Nanobody variants against an SDR family oxidoreductase

The target is an SDR family NAD(P)-dependent oxidoreductase from Pseudomonadota, possibly just one domain of it: MTNTTKTALVTGASRGIGRAIAERLANDGYCVIVNYAGNKESAQETVNIIQAKGGQAVAIQANIARGLG

The starting nanobody, numbered sequentially rather than by an antibody scheme, is: EVQLVESGGGLVQPGGSLRLSCTASGMVSSNALWGWYRQAPGNQRELAATIVMATFLLYADSVKGRFTISRDKNTVYLQMNSLKPEDTAVYYCHLEVIRRRSPNLEYWGQGTQVTVSS

Co-folded model of the target and the binder:
Amino acid sequence: MTNTTKTALVTGASRGIGRAIAERLANDGYCVIVNYAGNKESAQETVNIIQAKGGQAVAIQANIARGLG
Amino acid sequence: EVQLVESGGGLVQPGGSLRLSCTASGMVSSNALWGWYRQAPGNQRELAATIVMATFLLYADSVKGRFTISRDKNTVYLQMNSLKPEDTAVYYCHLEVIRRRSPNLEYWGQGTQVTVSS
């Protein structure tokens, strides 16, 4: 894998399996978008976990579609 | 300290277009999320569009196909086409600087009014 930063969107990433996927992608060098529905606090916890390990992440609420620029 | 200054709002008829601009006053890391949120009277602030790490674009379903977010250096733009009365809101520029081993830094503009009315 190159060292170029790539961005990944992980739905349901505030806890559970989604959180684990987000952490793995961050460990692989991705900037992770932690996509959540209603629990911003849990999503922020996932971001904090990733950052504590030197990764990059940001929380974004659900109901957002990927666009083409 | 980063300050965000929005411009480009105004009054426009339905079907019209506006282009919002937002400029950061200081140096901004390329590792950032830029976005536009909007808040209509009586509603909560909602994300309209965002660009993450300069390449990953996300839009609210209600604006997809009509709004385009873009970024050039320390300025972010929102091109708004085919405007509808329901797009009437205060639009806020949002910047989140993404960091490692530290909390992200979040900044908001003061807002610019967009009114779509006959």

All structures and binding effects here are computed estimates that await experimental confirmation.

With V52S+N104K, the predicted interaction with the target suffers badly, and the variant cannot be placed reliably. In the parent sequence, Val52 of CDR2 rests against the target's Ile33, while Asn104 of CDR3 hydrogen bonds to target Gln51 and the Ala57 backbone. Serine offers less nonpolar surface, and lysine cannot reproduce an amide's bonding pattern, so either could be responsible.

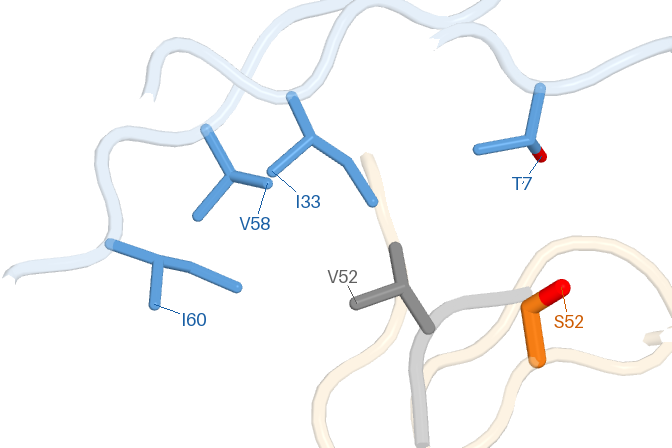
V52S near target Thr7, Ile33, Val58 and Ile60, with the old side chain gray, the new one orange and target residues blue. Only one of the repeated predictions is pictured each time, with dashes for its possible hydrogen bonds; the text counts only contacts that most of the models share.

I98F+P103S, both in CDR3, is predicted to be detrimental to binding. Ile98 lies against target Gln56 and Val58, and phenylalanine extends to Cys31 and Ala57, while position 103 only grazes Gln51 either way. Binder Asn31 gains a hydrogen bond to Gln56, but Leu33, Glu96 and Arg99 lose contacts with target Ile60, Val58 and Gln51, respectively. The ring may displace its neighbors, though removing proline could also loosen the loop.

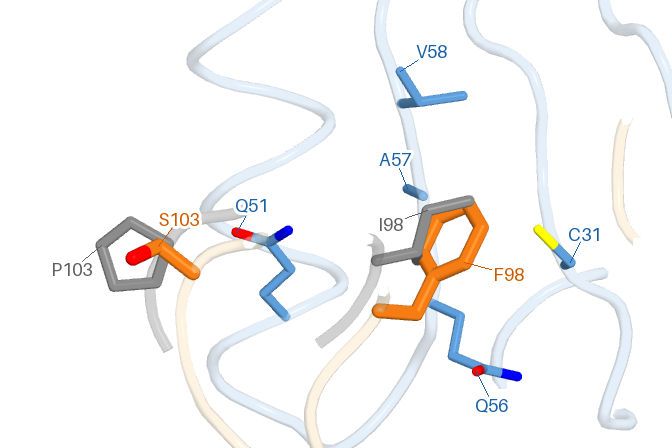
I98F+P103S with target Cys31, Gln51, Gln56, Ala57 and Val58.

The E96P variant's modelled grip is much looser than before, with no dependable binding arrangement. Glu96, at the base of CDR3, lies against the target's Val58. Proline removes a backbone NH and restricts the chain, which probably disturbs how the loop emerges.

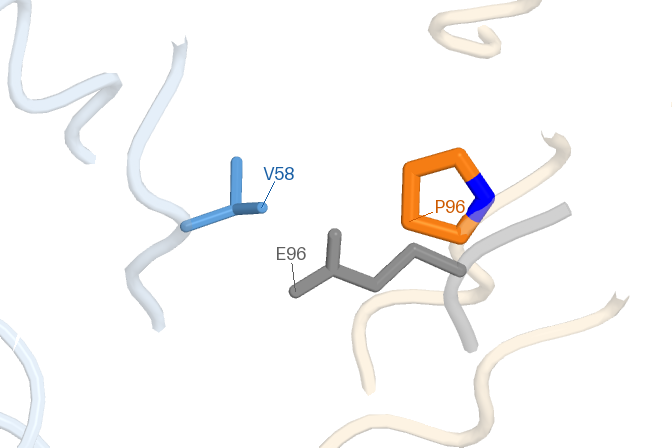
E96P beside target Val58.

For R100I+S102P, the computed verdict is a large loss, and the complex becomes too uncertain to interpret. Arg100 of CDR3 lies along target Gly54 and Gln56 and hydrogen bonds to both, while the Ser102 backbone bonds to target Gln51. Isoleucine has no polar side chain and proline constrains the backbone, so both are plausible culprits.

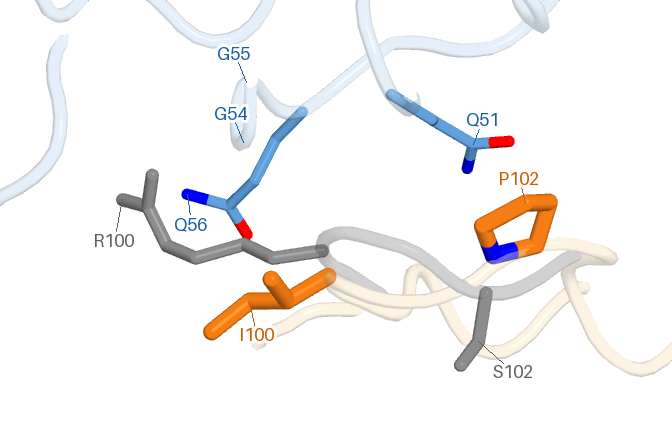
R100I+S102P with target Gln51, Gly54, Gly55 and Gln56.

The predicted interaction is essentially unaffected by F56R. Phe56 of CDR2 covers target Thr7, Leu9, Ile33 and Arg66. Arginine instead hydrogen bonds to the side chain and backbone of Thr7, which binder Met53 now touches too. Polar contacts seem to compensate for the lost packing, but the parent sequence stays.

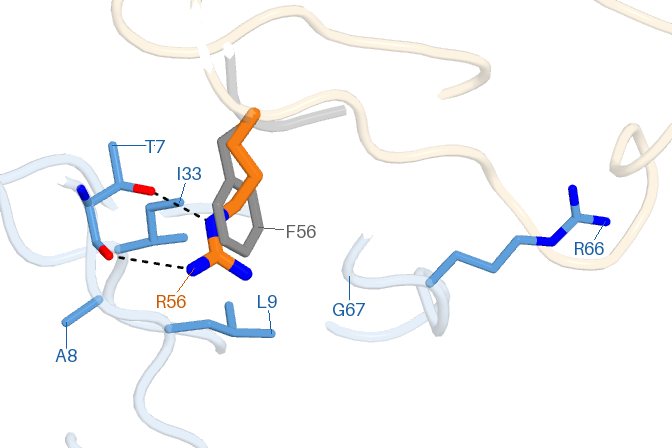
F56R with target Thr7, Leu9, Ile33 and Arg66.

Applied to this binder, S102D is predicted to be neutral and is not adopted. This CDR3 residue reaches target Gln51 through its backbone, and aspartate keeps that hydrogen bond, which probably explains why the added charge matters little.

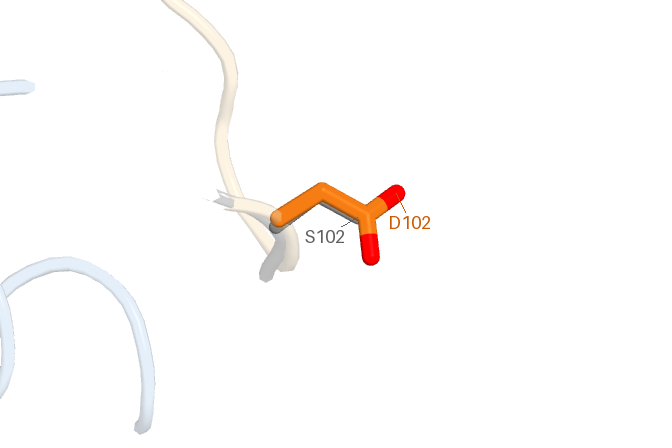
S102D, with no target residue close enough to be drawn.

R101Y+L105P gives a tighter modelled grip and becomes the parent sequence. Arg101 of CDR3 shares a backbone hydrogen bond with target Gln51, bonds to the Ala52 backbone and touches Gly54. Tyrosine keeps the Gln51 bond, gives up the one to Ala52, and lies across Ala52, Lys53 and Gly54 at the end of the target helix. Position 105 has no lasting target contact as either residue, although proline might stiffen CDR3. The gain belongs to the pair.

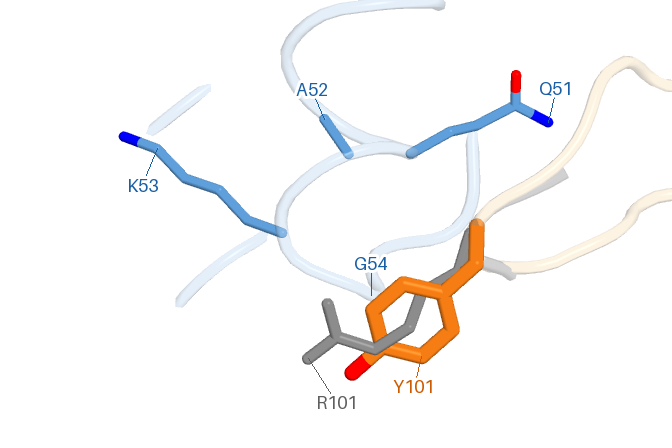
R101Y with target Gln51, Ala52, Lys53 and Gly54.

R99A comes out as a predicted loss. Alanine preserves this CDR3 position's backbone hydrogen bond to target Gln51, and binder Leu58 and Tyr59 even pick up contacts with target Ile64 and Ala65. The contacts do not explain the result.

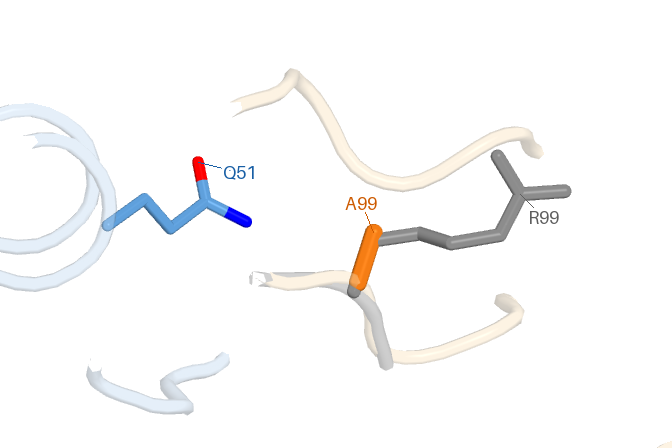
R99A beside target Gln51.

With L58I, the computed interaction is about the same, so the parent sequence stands. Leu58 of CDR2 only brushes target Leu9 and Ile60 in this background, whereas isoleucine settles against Ile33 and Ile64. This nonpolar patch appears to accept either shape.

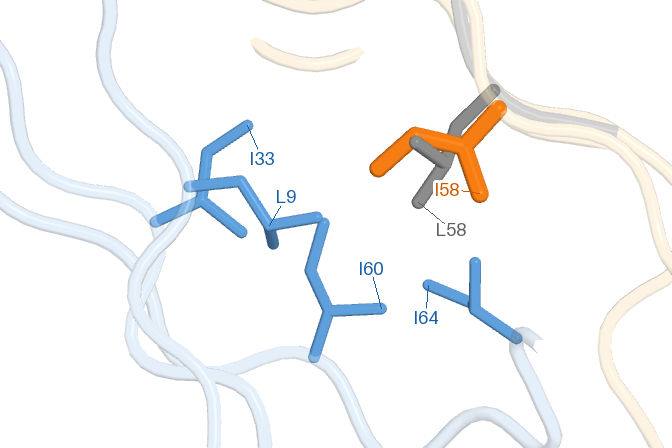
L58I among target Leu9, Ile33, Ile60 and Ile64.

N31Q+R100Q is expected to weaken binding. In CDR1, Asn31 makes only glancing contact with target Asn3 and Gln56, and the longer glutamine hydrogen bonds to Gln56. At binder position 100, glutamine still lies along Gly54 and Gln56 and bonds to the Gly54 backbone, but lacks arginine's bond to Gln56. The new bond may be a poor substitute for the old, though the two mutations cannot be separated.

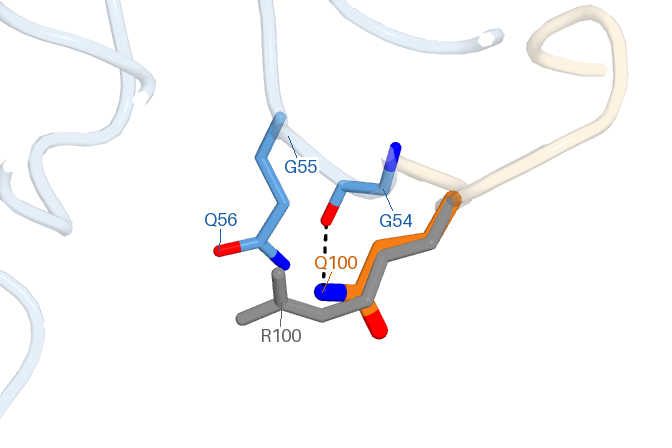
R100Q with target Gly54, Gly55 and Gln56.

The A54E variant's predicted grip is tighter, and it becomes the parent sequence. Ala54 of CDR2 has no persistent target contact, but glutamate reaches target Asn3, resting against it and hydrogen bonding to its backbone. Binder Ser30 also gains hydrogen bonds to Asn3. The longer, polar side chain seems to help CDR1 and CDR2 hold the target's N-terminal segment between them.

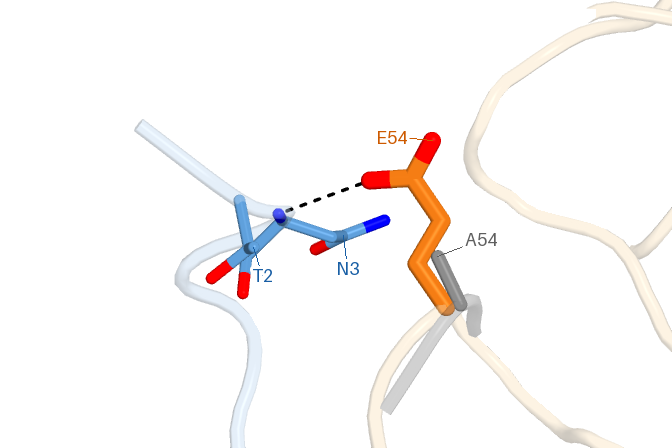
A54E with target Thr2 and Asn3.

The computed verdict on I98Y is a large loss, with no trustworthy placement on the target. Ile98 of CDR3 sits against target Cys31 and Gln56 in the parent sequence. Together with the earlier phenylalanine variant, this suggests that the site suits a compact aliphatic side chain better than an aromatic ring.

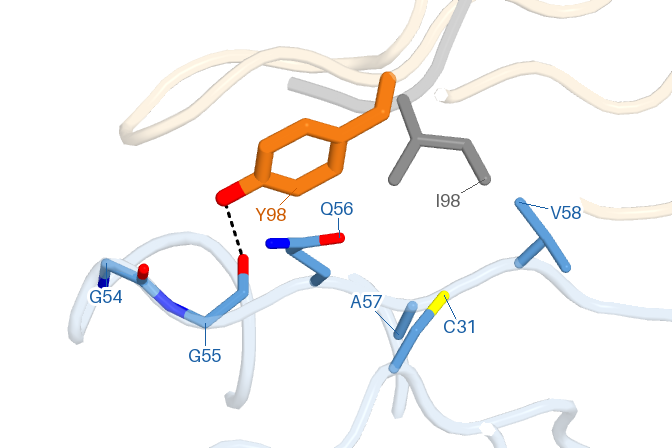
I98Y with target Cys31, Gln56, Ala57 and Val58.

The predicted interaction suffers severely with F56L+Y101D. Leucine in CDR2 keeps target Ile33 but loses Thr7 and Leu9, although binder Met53 now touches Thr7. Aspartate in CDR3 retains the Gln51 backbone bond and adds one to Gly54, but gives up the ring's packing. It also brings negative charge to the C-terminal end of a helix, which is generally unfavorable. Binder Ser30 and Asn31 lose their bonds to target Asn3 as well, and neither mutation can be singled out.

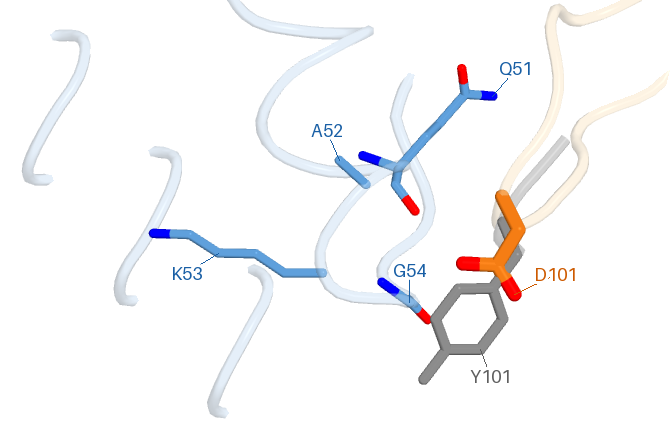
Y101D with target Gln51, Ala52, Lys53 and Gly54.

S30R+L58I is predicted to be beneficial, and both mutations enter the parent sequence. Ser30 of CDR1 bonds to target Asn3 through both side chain and backbone. Arginine keeps the backbone bond and reaches further, to the backbone of target Met1. At binder position 58, isoleucine trades contact with target Ile60 for Ile33. Since L58I alone was neutral in an earlier background, arginine is the likelier contributor.

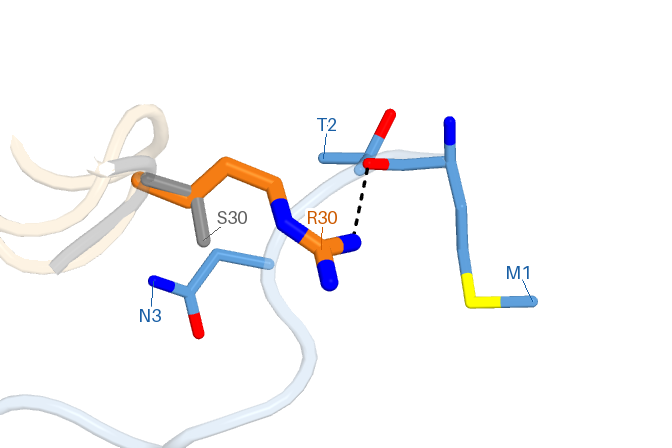
S30R with target Met1, Thr2 and Asn3.

With R30N, the modelled grip is far looser. Arginine's bonds to target Met1 and Asn3 both disappear, and asparagine finds no stable contact in their place. Length alone cannot be the reason, since the smaller serine engaged Asn3. Asparagine may instead favor a different local conformation of CDR1.

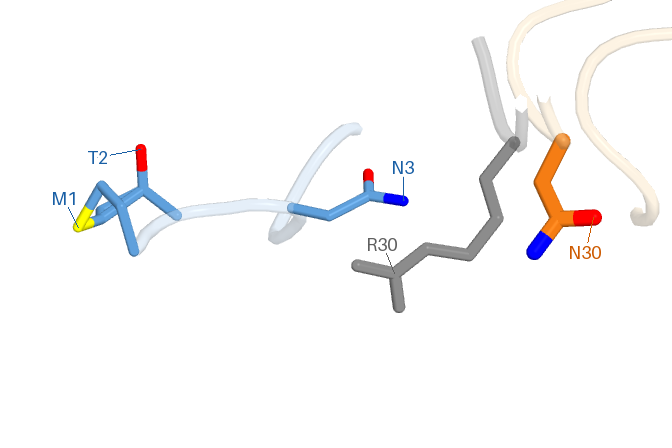
R30N with target Met1, Thr2 and Asn3.

Y101R is computed to be neutral, so tyrosine stays. The restored arginine touches only target Gly54, without tyrosine's Gln51 backbone bond or its packing against Ala52 and Lys53. The contacts do not account for this tolerance, and it cautions against crediting tyrosine alone for the earlier gain with L105P.

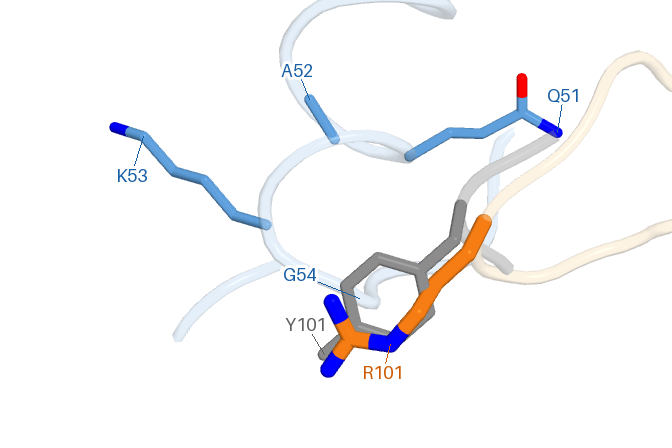
Y101R with target Gln51, Ala52, Lys53 and Gly54.

The predicted interaction deteriorates sharply with V52T+R100N. Threonine keeps valine's contact with target Ile33, but puts a hydroxyl against a nonpolar side chain. Asparagine holds on to target Gly54 and no longer reaches Gln56. Binder Arg30 and Asn31 also lose their bonds to the target's N-terminal segment, suggesting a wider shift that either mutation could cause.

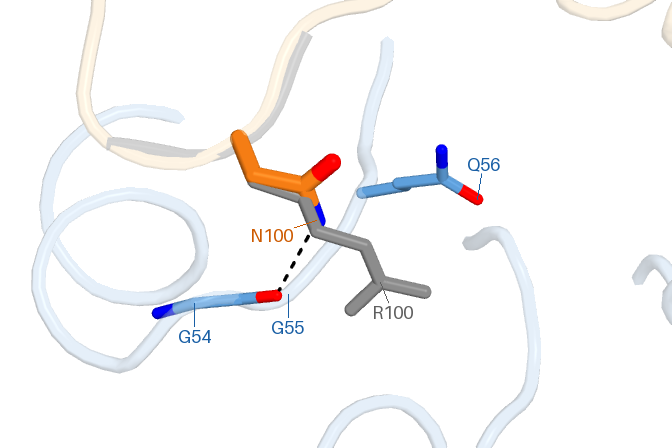
R100N with target Gly54, Gly55 and Gln56.

Applied to this binder, N31H is predicted to be detrimental. Asn31 of CDR1 hydrogen bonds to target Asn3 in the parent sequence, whereas histidine bonds to Gln56, as glutamine did. Binder Arg30 loses its bonds to Met1 and Asn3, and binder Met53 loses contact with Asn3. Engaging Gln56 from here appears not to repay the loss of the N-terminal segment.

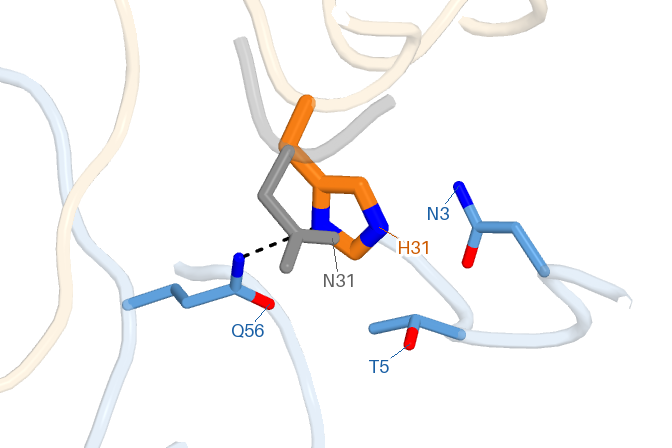
N31H with target Asn3, Thr5 and Gln56.

The E54G+Y101R variant's expected grip is looser than before. Glycine abandons glutamate's contacts with target Asn3, and arginine at 101 again touches only Gly54. Binder Arg30 and Asn31 lose their N-terminal bonds too. Because Y101R alone was neutral in this same parent sequence, removing Glu54 is the probable cause.

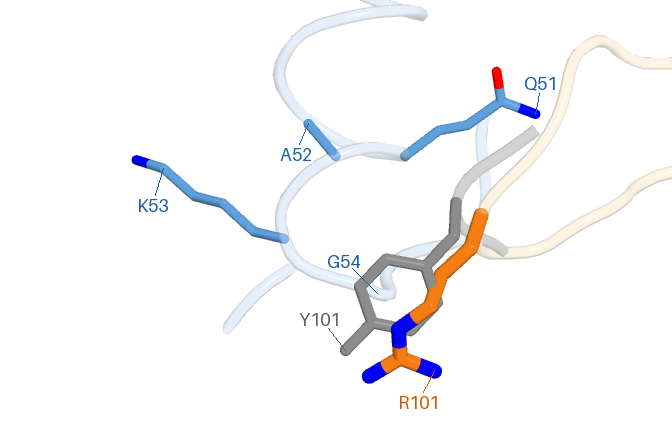
Y101R with target Gln51, Ala52, Lys53 and Gly54.

The best design overall carries S30R+A54E+L58I+R101Y+L105P. It is predicted to bind far better than the starting nanobody, and its interface is modelled with confidence.

Its sequence is: EVQLVESGGGLVQPGGSLRLSCTASGMVSRNALWGWYRQAPGNQRELAATIVMETFLIYADSVKGRFTISRDKNTVYLQMNSLKPEDTAVYYCHLEVIRRYSPNPEYWGQGTQVTVSS

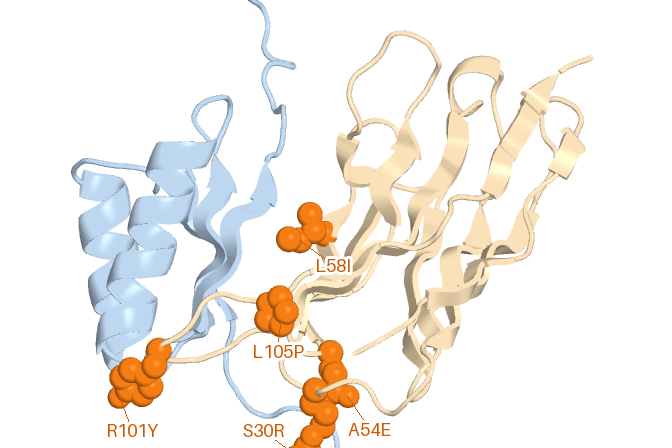
The final complex, with the target pale blue, the binder pale orange and side chains that differ from the start as orange spheres.

The predictions favor a binder that holds three parts of this target. The N-terminal segment wants hydrogen-bonding partners: Arg30, Asn31 and Glu54 of the binder engage target Met1 and Asn3, with Glu54 giving the clearest gain from a single mutation. The target's strands, around Leu9, Cys31, Ile33, Val58 and Ile60, are covered mainly by nonpolar side chains, from binder Leu33, Val52, Met53, Phe56, Ile58 and Ile98. Position 58 accepts leucine or isoleucine, and position 56 accepts an arginine that bonds to target Thr7.

The helix end and the stretch after it, target Gln51 to Ala57, are held by the CDR3 backbone along with the amide of Asn104 and the long reach of Arg100. Tyrosine or arginine serves at binder position 101 and serine or aspartate at 102, while Arg99 is preferred to alanine for reasons the contacts do not show.

The predictions argue against proline at binder position 96, an aromatic ring at 98, asparagine at 30 and histidine at 31. Polar replacements for Val52, shorter ones for Arg100, Lys104, Pro102, Leu56 and Asp101 also look risky, though each was tested only alongside another mutation. Above all, a new local contact is no advantage in these models if it costs the hold on the target's N-terminal segment.